Side-chain replacements in a minibinder for a viral DUF192 protein

The target is a DUF192 domain-containing protein from a viral metagenome, possibly one domain of it: MSAVKDGDKYTLRVGKGSRTTFQVKLAVSDEVKIRGLSGRRHMPWNEGLLFLYDSMAVQSMWMVDMMFALDIVWLNDWFEIVHITYNTPPCTTKPNCVSYDSKYKVKYAIEMNAGAAEDHGFTIGKTLYVII

The starting binder has 77 residues: MSIVERVRRLIRRAVRESTDGEALVAIAPSEETGGPVVRIAGRIGDAGVLIDVPISREQVEAKRDLIFRLARERQEQ

Structure prediction before any mutation:
């Protein structure tokens, strides 16, 4: 498999003029996407989990077994931010956890610490660039 | 020359010639046509450089995979 795989790391910029970088690890397999960040006690402020979906669709996430709150940045197939879900609290009342929808068709999502999306300049309408 | 080889060469050139030794790469709609392009941006001295390489809509996923693979290869060096 020469294709991308779970755990591949990428550095992103939000727009061409961003001063800060944001690191992501890739989640491609169903197993890793379903687990997400559940059970993790903490995550670096400048790091997130980048979900790659099989197709453009409205997607949902829930916060089951999370130990900290998240921001979710939702991206279409242009790697453009179409929606951001801020400050989703952890949920331990499975199966009654609330699901958070992308509202628009998306191809990717990035989960990060709550507050990190604003801090790193993620805003609706911006395109993420991959640094090579 | 194929589109894949042209994109690869342009990204490598942007990395080699840029002040920061890196290129910023995205797939975006063309401002002129609305169709997909691979957008390659970099800095040479004080100047910003931007190159759009038109691709077909069928090529979008493959070119995105190429961008990710090139980024991974660069980080492994």
């Amino acid at each position: 498999m020469s294709a991308v795989k779970d755990g591949d790391k990428y550095t992103l910029r939000v727009g061409k003029g961003s001063r800060t970088t944001f690191q992501v690890k890739l989640a491609v397999s169903d197993e890793v996407k379903i687990r997400g960040l559940s059970g993790r006690r903490h995550m670096p402020w400048n790091e997130g989990l980048l979900f790659l979906y099989d197709s453009m669709a409205v997607q949902s996430m829930w916060m089951v077994d999370m130990m900290f709150a998240l921001d979710i940045v939702w991206l279409n197939d242009w790697f453009e931010i179409v929606h951001i879900t801020y400050n989703t609290p952890p949920c331990t009342t499975k199966p009654n956890c609330v699901s958070y929808d992308s509202k628009y068709k998306v191809k990717y999502a990035i989960e990060m610490n709550a507050g990190a999306a604003e801090d790193h300049g993620f805003t609706i309408g911006k395109t993420l660039y991959v640094i090579i | 020359m194929s589109i894949v080889e042209r994109v690869r060469r342009l990204i490598r050139r942007a990395v080699r010639e840029s002040t920061d030794g890196e290129a910023l790469v995205a797939i975006a709609p063309s401002e002129e046509t609305g169709g997909p392009v691979v957008r390659i941006a970099g800095r040479i001295g004080d100047a910003g450089v931007l190159i759009d390489v038109p691709i077909s809509r069928e090529q979008v996923e493959a070119k995105r995979d190429l961008i990710f693979r090139l980024a991974r290869e660069r980080q492994e060096q």

The site centres on the target's last strand. The binder's first strand pairs with it, Ala23 and Val25 making backbone hydrogen bonds to target Ile132 and Val130. The binder's first helix packs against that Ile132, while its second runs past target Tyr10, Asp77 and Lys107.

All structures here are predicted, and every effect reflects a computed interface score, not a measurement. Each trial makes replacements in the parent, the best binder so far.

We begin with arginine 39 to phenylalanine and arginine 64 to lysine, and predicted affinity decreases sharply. Arg39 rests on target Tyr129, and Arg64 hydrogen-bonds to target Asp77 and Tyr108. Neither new residue keeps a steady contact, and the binder docks differently, so we cannot apportion the loss.

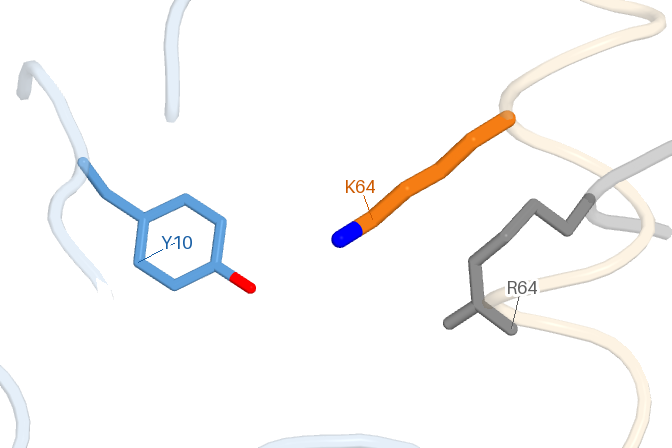
Arginine 64 to lysine near target Tyr10, with the old binder laid onto the new pose, the old side chain gray, the new orange and target residues blue. Only one of the repeated predictions is pictured each time, with dashes for its possible hydrogen bonds; the text counts only contacts that most of the models share.

Valine 25 to asparagine ranks far lower. Val25 pairs with target Val130 and packs against Ile132, whereas the variant cannot be placed reliably. A small polar amide probably suits neither the strand nor its greasy neighbour.

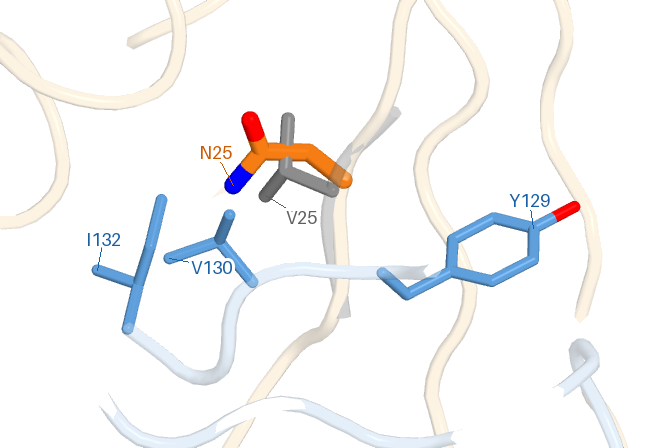
Valine 25 to asparagine, with target Tyr129, Val130 and Ile132.

Valine 25 to leucine with alanine 71 to isoleucine is also far inferior by the score, with no dependable docking. Both replacements are hydrophobic, but they add bulk where the parent already touches target Ile132 and Tyr10, respectively. Either may crowd the interface.

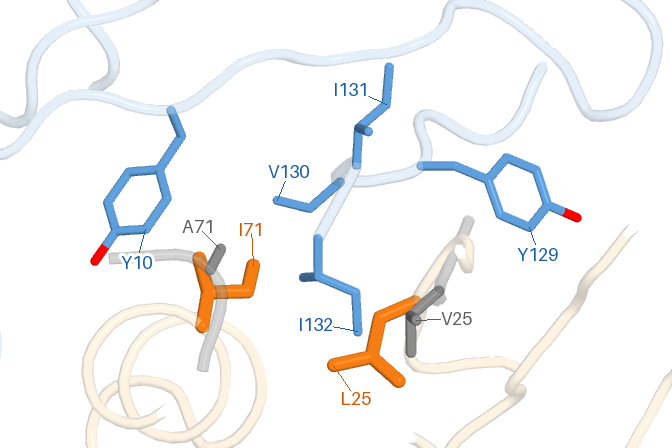
Valine 25 to leucine and alanine 71 to isoleucine, with target Tyr10 and Tyr129 through Ile132.

Alanine 28 to phenylalanine plus glutamate 61 to aspartate ranks worse. Where the alanine grazes target Trp78, the ring reaches Thr127 and Tyr129, and Asp61 retains the salt bridge to target Lys107. However, the binder's Arg39 leaves Tyr129, so the ring may merely trade one contact for another.

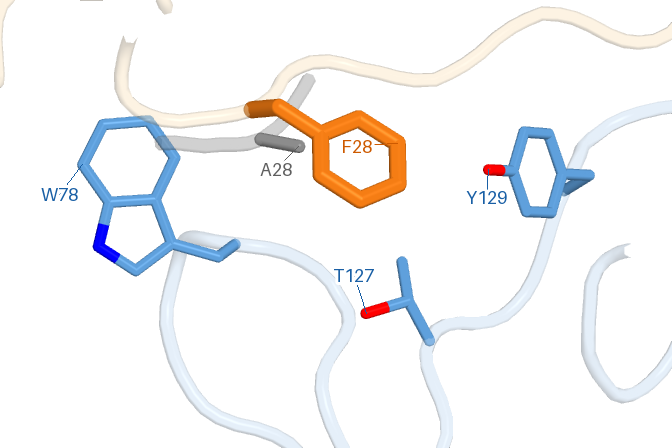
Alanine 28 to phenylalanine, with target Trp78, Thr127 and Tyr129.

Alanine 26 to valine together with isoleucine 27 to valine is predicted to boost binding. Val26 extends the alanine's contact with target Tyr129 to Phe79 and Thr127, while Val27 stays on target Trp78. Valine favors strands and plausibly fills spare room at 26, though the replacements are not tested separately. This design becomes the parent.

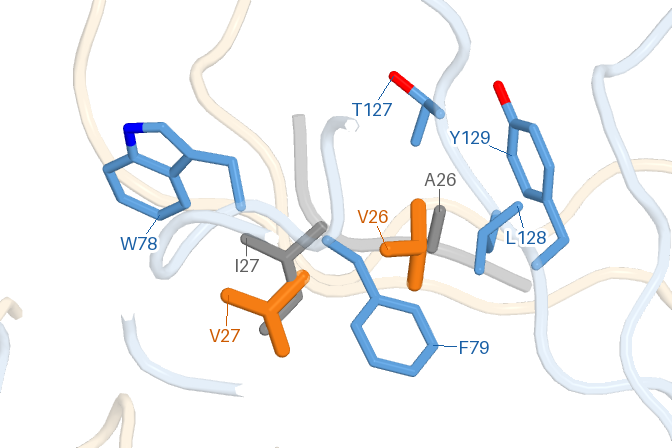
Alanine 26 to valine and isoleucine 27 to valine, with target Trp78, Phe79, Thr127, Leu128 and Tyr129.

With alanine 28 to isoleucine and proline 29 to methionine, the design ranks lower. Ile28 only brushes target Trp78 and Thr127, and Met29 lies against Trp78 as the proline does. The contacts offer no clear explanation.

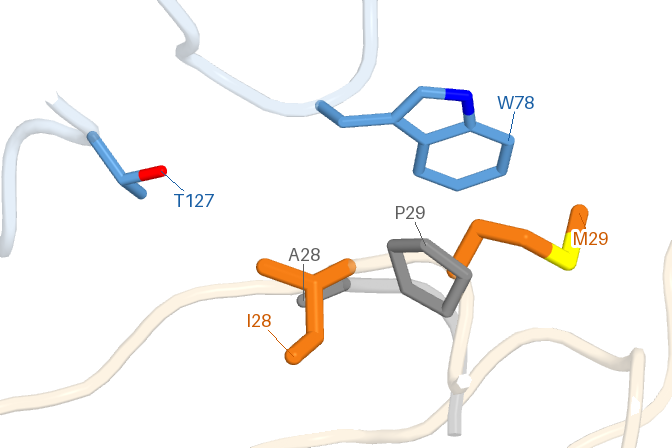
Alanine 28 to isoleucine and proline 29 to methionine, with target Trp78 and Thr127.

Next come glutamate 22 to arginine, leucine 24 to glutamate and aspartate 65 to arginine, which rank far worse. The binder's Glu22 salt bridge to target Arg13 disappears, although Glu24 and Asp20 form their own. Position 24 loses target Ile131, and 65 makes no lasting contact either way. The new salt bridges apparently cannot compensate.

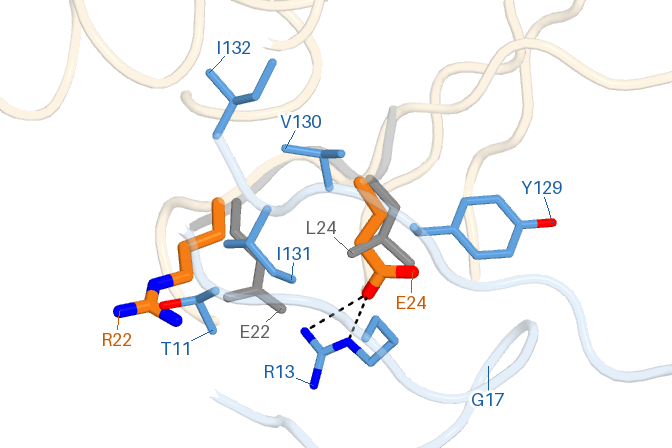
Glutamate 22 to arginine and leucine 24 to glutamate, with target residues including Arg13, Tyr129 and Ile131.

Isoleucine 11 to tyrosine is predicted to diminish binding greatly. Ile11, in the first helix, packs against target Ile132, and with tyrosine no credible complex emerges. The ring may fit poorly in a space shaped for isoleucine.

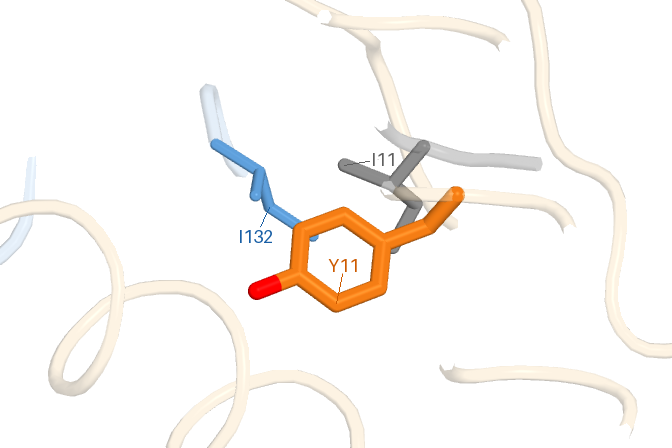
Isoleucine 11 to tyrosine, with target Ile132.

Arginine 64 to tryptophan, phenylalanine 68 to glutamine and arginine 74 to tryptophan together rank far lower, and the placement becomes uncertain. In the parent, the arginines hydrogen-bond to the target backbone at Asp77 and Ile132, and Phe68 covers target Val4, Tyr10, Leu50 and Val130. A polar glutamine seems ill suited to that hydrophobic patch, but any of the three could contribute.

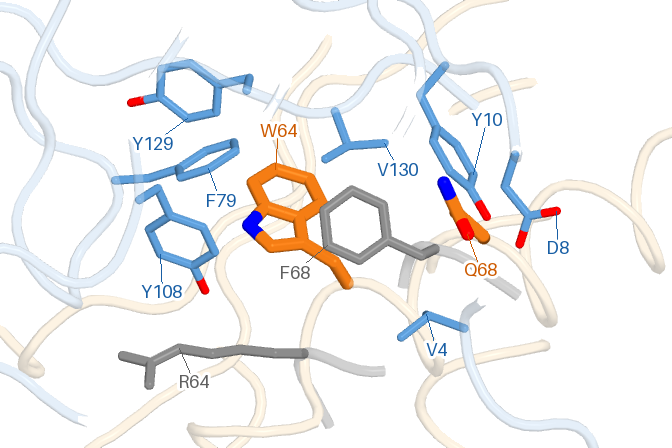
Arginine 64 to tryptophan and phenylalanine 68 to glutamine, laid onto the earlier pose, with target residues including Val4, Tyr10 and Val130.

Arginine 64 to tryptophan, now with phenylalanine 68 to valine, is inferior by the score. Trp64 gives up target Asp77 and enters the hydrophobic patch around Tyr10, Leu50 and Phe79, while Val68 reaches only target Ala3 and Val4. The binder's Glu61 salt bridge and Ala71 packing also vanish. Filling the patch from position 64 may come at the expense of the helix's other contacts.

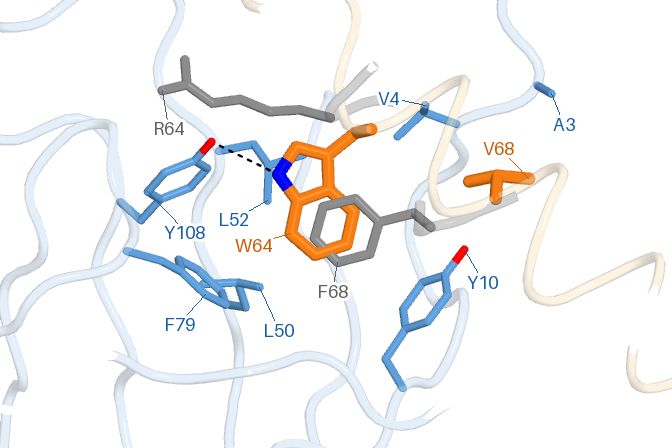
Arginine 64 to tryptophan and phenylalanine 68 to valine, with target residues including Val4, Tyr10, Leu50 and Phe79.

For valine 25 to proline, proline 29 to aspartate and arginine 43 to glutamine, predicted affinity decreases steeply. No trustworthy arrangement is found, even though Gln43 removes a positive charge near target Arg19. Proline lacks the backbone NH for pairing with target Val130, and aspartate puts charge where the parent packs on Trp78. Both are plausible causes.

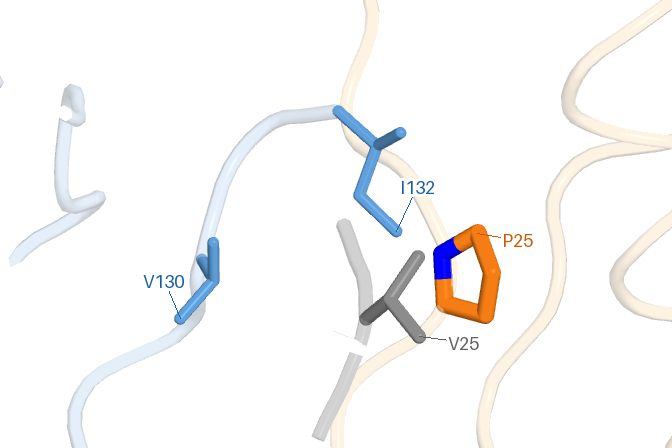
Valine 25 to proline, with target Val130 and Ile132.

Isoleucine 67 to valine and arginine 69 to proline rank much worse. Val67 still meets target Val130, and Pro69 touches Val4 where the arginine skims Met1. But the binder's Arg64 lets go of target Asp77, and Val26 loses Phe79. Proline may distort the second helix.

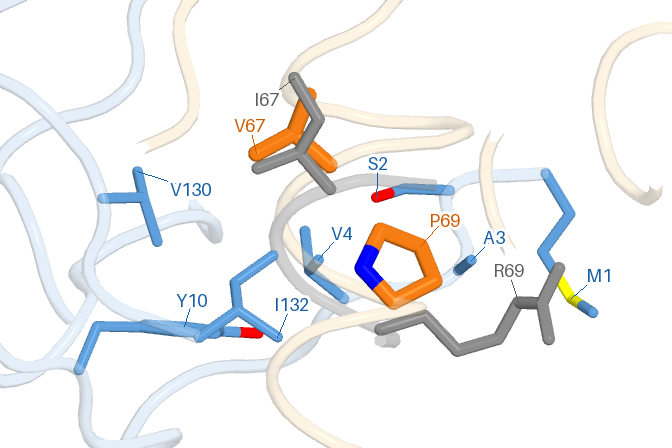
Isoleucine 67 to valine and arginine 69 to proline, with target residues including Met1, Val4 and Val130.

Proline 29 to phenylalanine ranks higher. Both residues pack against target Trp78, but an aromatic ring probably offers a broader face to the indole. The binder's Arg64 also regains its starting hydrogen bond to target Tyr108. This lone replacement earns the credit and enters the parent.

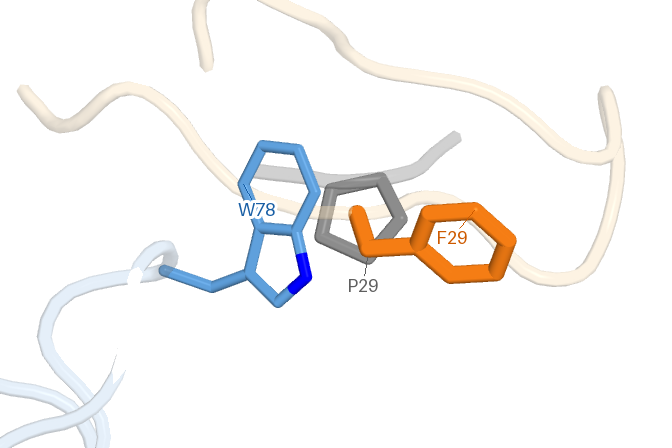
Proline 29 to phenylalanine, with target Trp78.

Glutamate 22 to arginine, alanine 41 to leucine and glutamine 75 to arginine are predicted to diminish binding substantially. Leu41 gains target Tyr129, and Arg75 keeps the hydrogen bond to the backbone of target Lys9. Yet the binder shifts, its Arg74 loses the hydrogen bond to target Ile132, and position 22 again forfeits its salt bridge to Arg13. That charge reversal is a suspect, though never isolated.

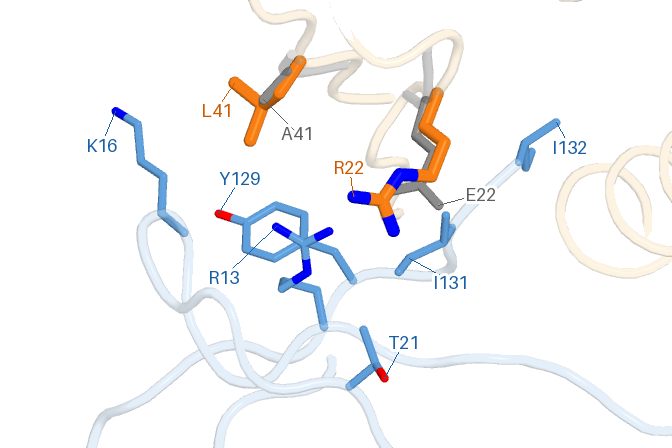
Glutamate 22 to arginine and alanine 41 to leucine, with target residues including Arg13, Lys16 and Tyr129.

The pairing of glycine 21 to glutamate with arginine 72 to tyrosine ranks far lower and leaves the docking unresolved. Gly21 has no steady contact, but may give its loop needed flexibility. Arg72 packs on target Tyr10 and forms a salt bridge with Asp8, which tyrosine cannot reproduce.

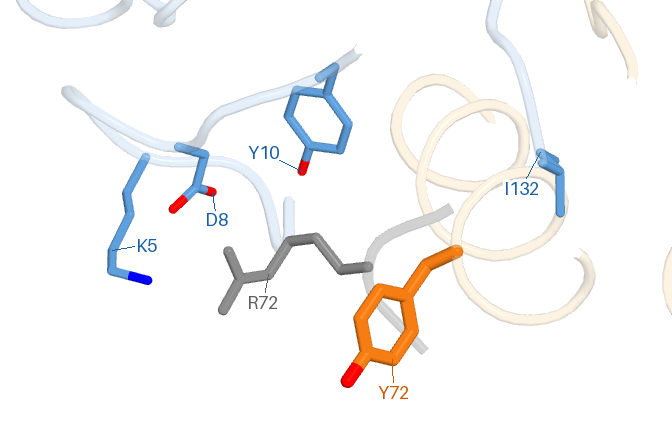
Arginine 72 to tyrosine, laid onto the earlier pose, with target Lys5, Asp8, Tyr10 and Ile132.

With isoleucine 11 to leucine, predicted affinity decreases markedly. Leucine hardly reaches target Ile132, and the binder's Arg74 loses its hydrogen bond there. Since the two side chains are isomers, shape seems to matter here, as the tyrosine also suggests.

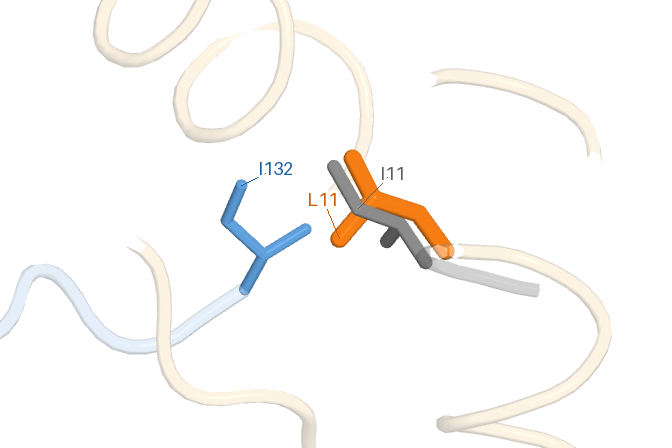
Isoleucine 11 to leucine, with target Ile132.

Arginine 43 to glutamate, arginine 72 to proline and glutamine 75 to glutamate are far inferior by the score, yielding no convincing complex. Glu43 might be expected to suit target Arg13 and Arg19, though Arg43 hydrogen-bonds to target Gly17. Pro72 removes the charge facing target Asp8 and may break the helix, while Glu75 cannot donate glutamine's side-chain hydrogen bond near target Lys9.

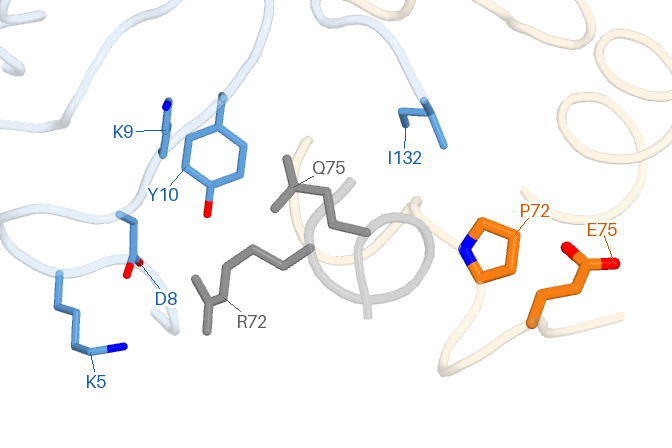
Arginine 72 to proline and glutamine 75 to glutamate, laid onto the earlier pose, with target residues including Asp8, Lys9 and Tyr10.

Leucine 24 to alanine, alanine 41 to leucine and arginine 64 to lysine rank better. Ala24 keeps target Arg13 and Tyr129 but yields Lys16, and Leu41, unlike the alanine, packs against Lys16 and Tyr129. Shrinking one side chain may make room for the other. Lys64 preserves the arginine's bonds to target Asp77 and Tyr108. Leu41 and Lys64 each appear earlier in designs that rank far lower, so context seems to matter, and we keep all three together.

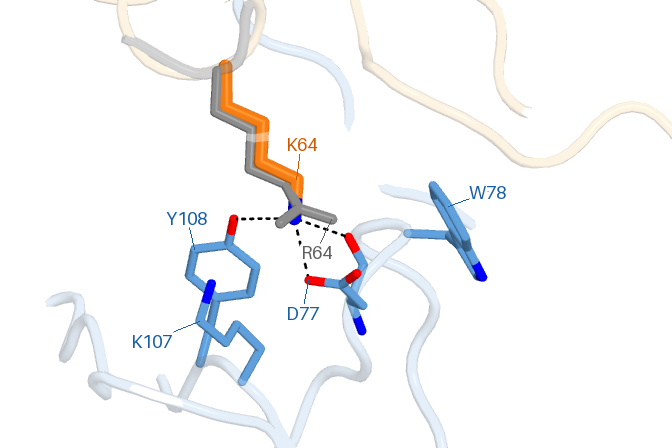
Arginine 64 to lysine, with target Asp77, Trp78, Lys107 and Tyr108.

This design is the best overall and ranks far higher than the start, with a confidently predicted interface. It carries Ala24, Val26, Val27, Phe29, Leu41 and Lys64: MSIVERVRRLIRRAVRESTDGEAAVVVAFSEETGGPVVRILGRIGDAGVLIDVPISREQVEAKKDLIFRLARERQEQ

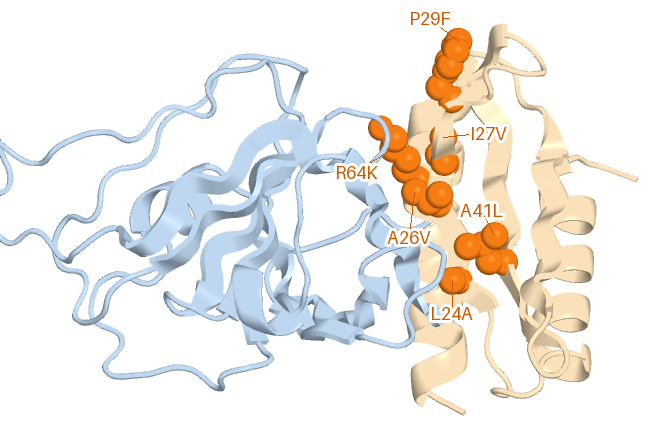
The final complex, target pale blue and binder pale orange, with side chains that differ from the start as orange spheres.

So what does this target want? The predictions favor an intact strand pairing through binder positions 23 and 25, with Val25 and Ile11 fitted against target Ile132. They favor valines at 26 and 27, an aromatic ring at 29 against target Trp78, and a small residue at 24 combined with leucine at 41 over target Tyr129. The binder's Phe68 and small Ala71 cover the hydrophobic patch around target Tyr10.

Around that core, the favored designs keep complementary charges: binder Glu22 for target Arg13, Glu61 for Lys107, lysine or arginine at 64 for Asp77, and Arg72 for Asp8. Binder Arg74 and Gln75 hydrogen-bond to the target's backbone.

The predictions most clearly discourage tyrosine or leucine at binder position 11 and asparagine at 25. On the weaker evidence of combined replacements, they also argue against bulk at 28, a positive charge at 22, removing the ring at 68, and proline at 25 or within the second helix.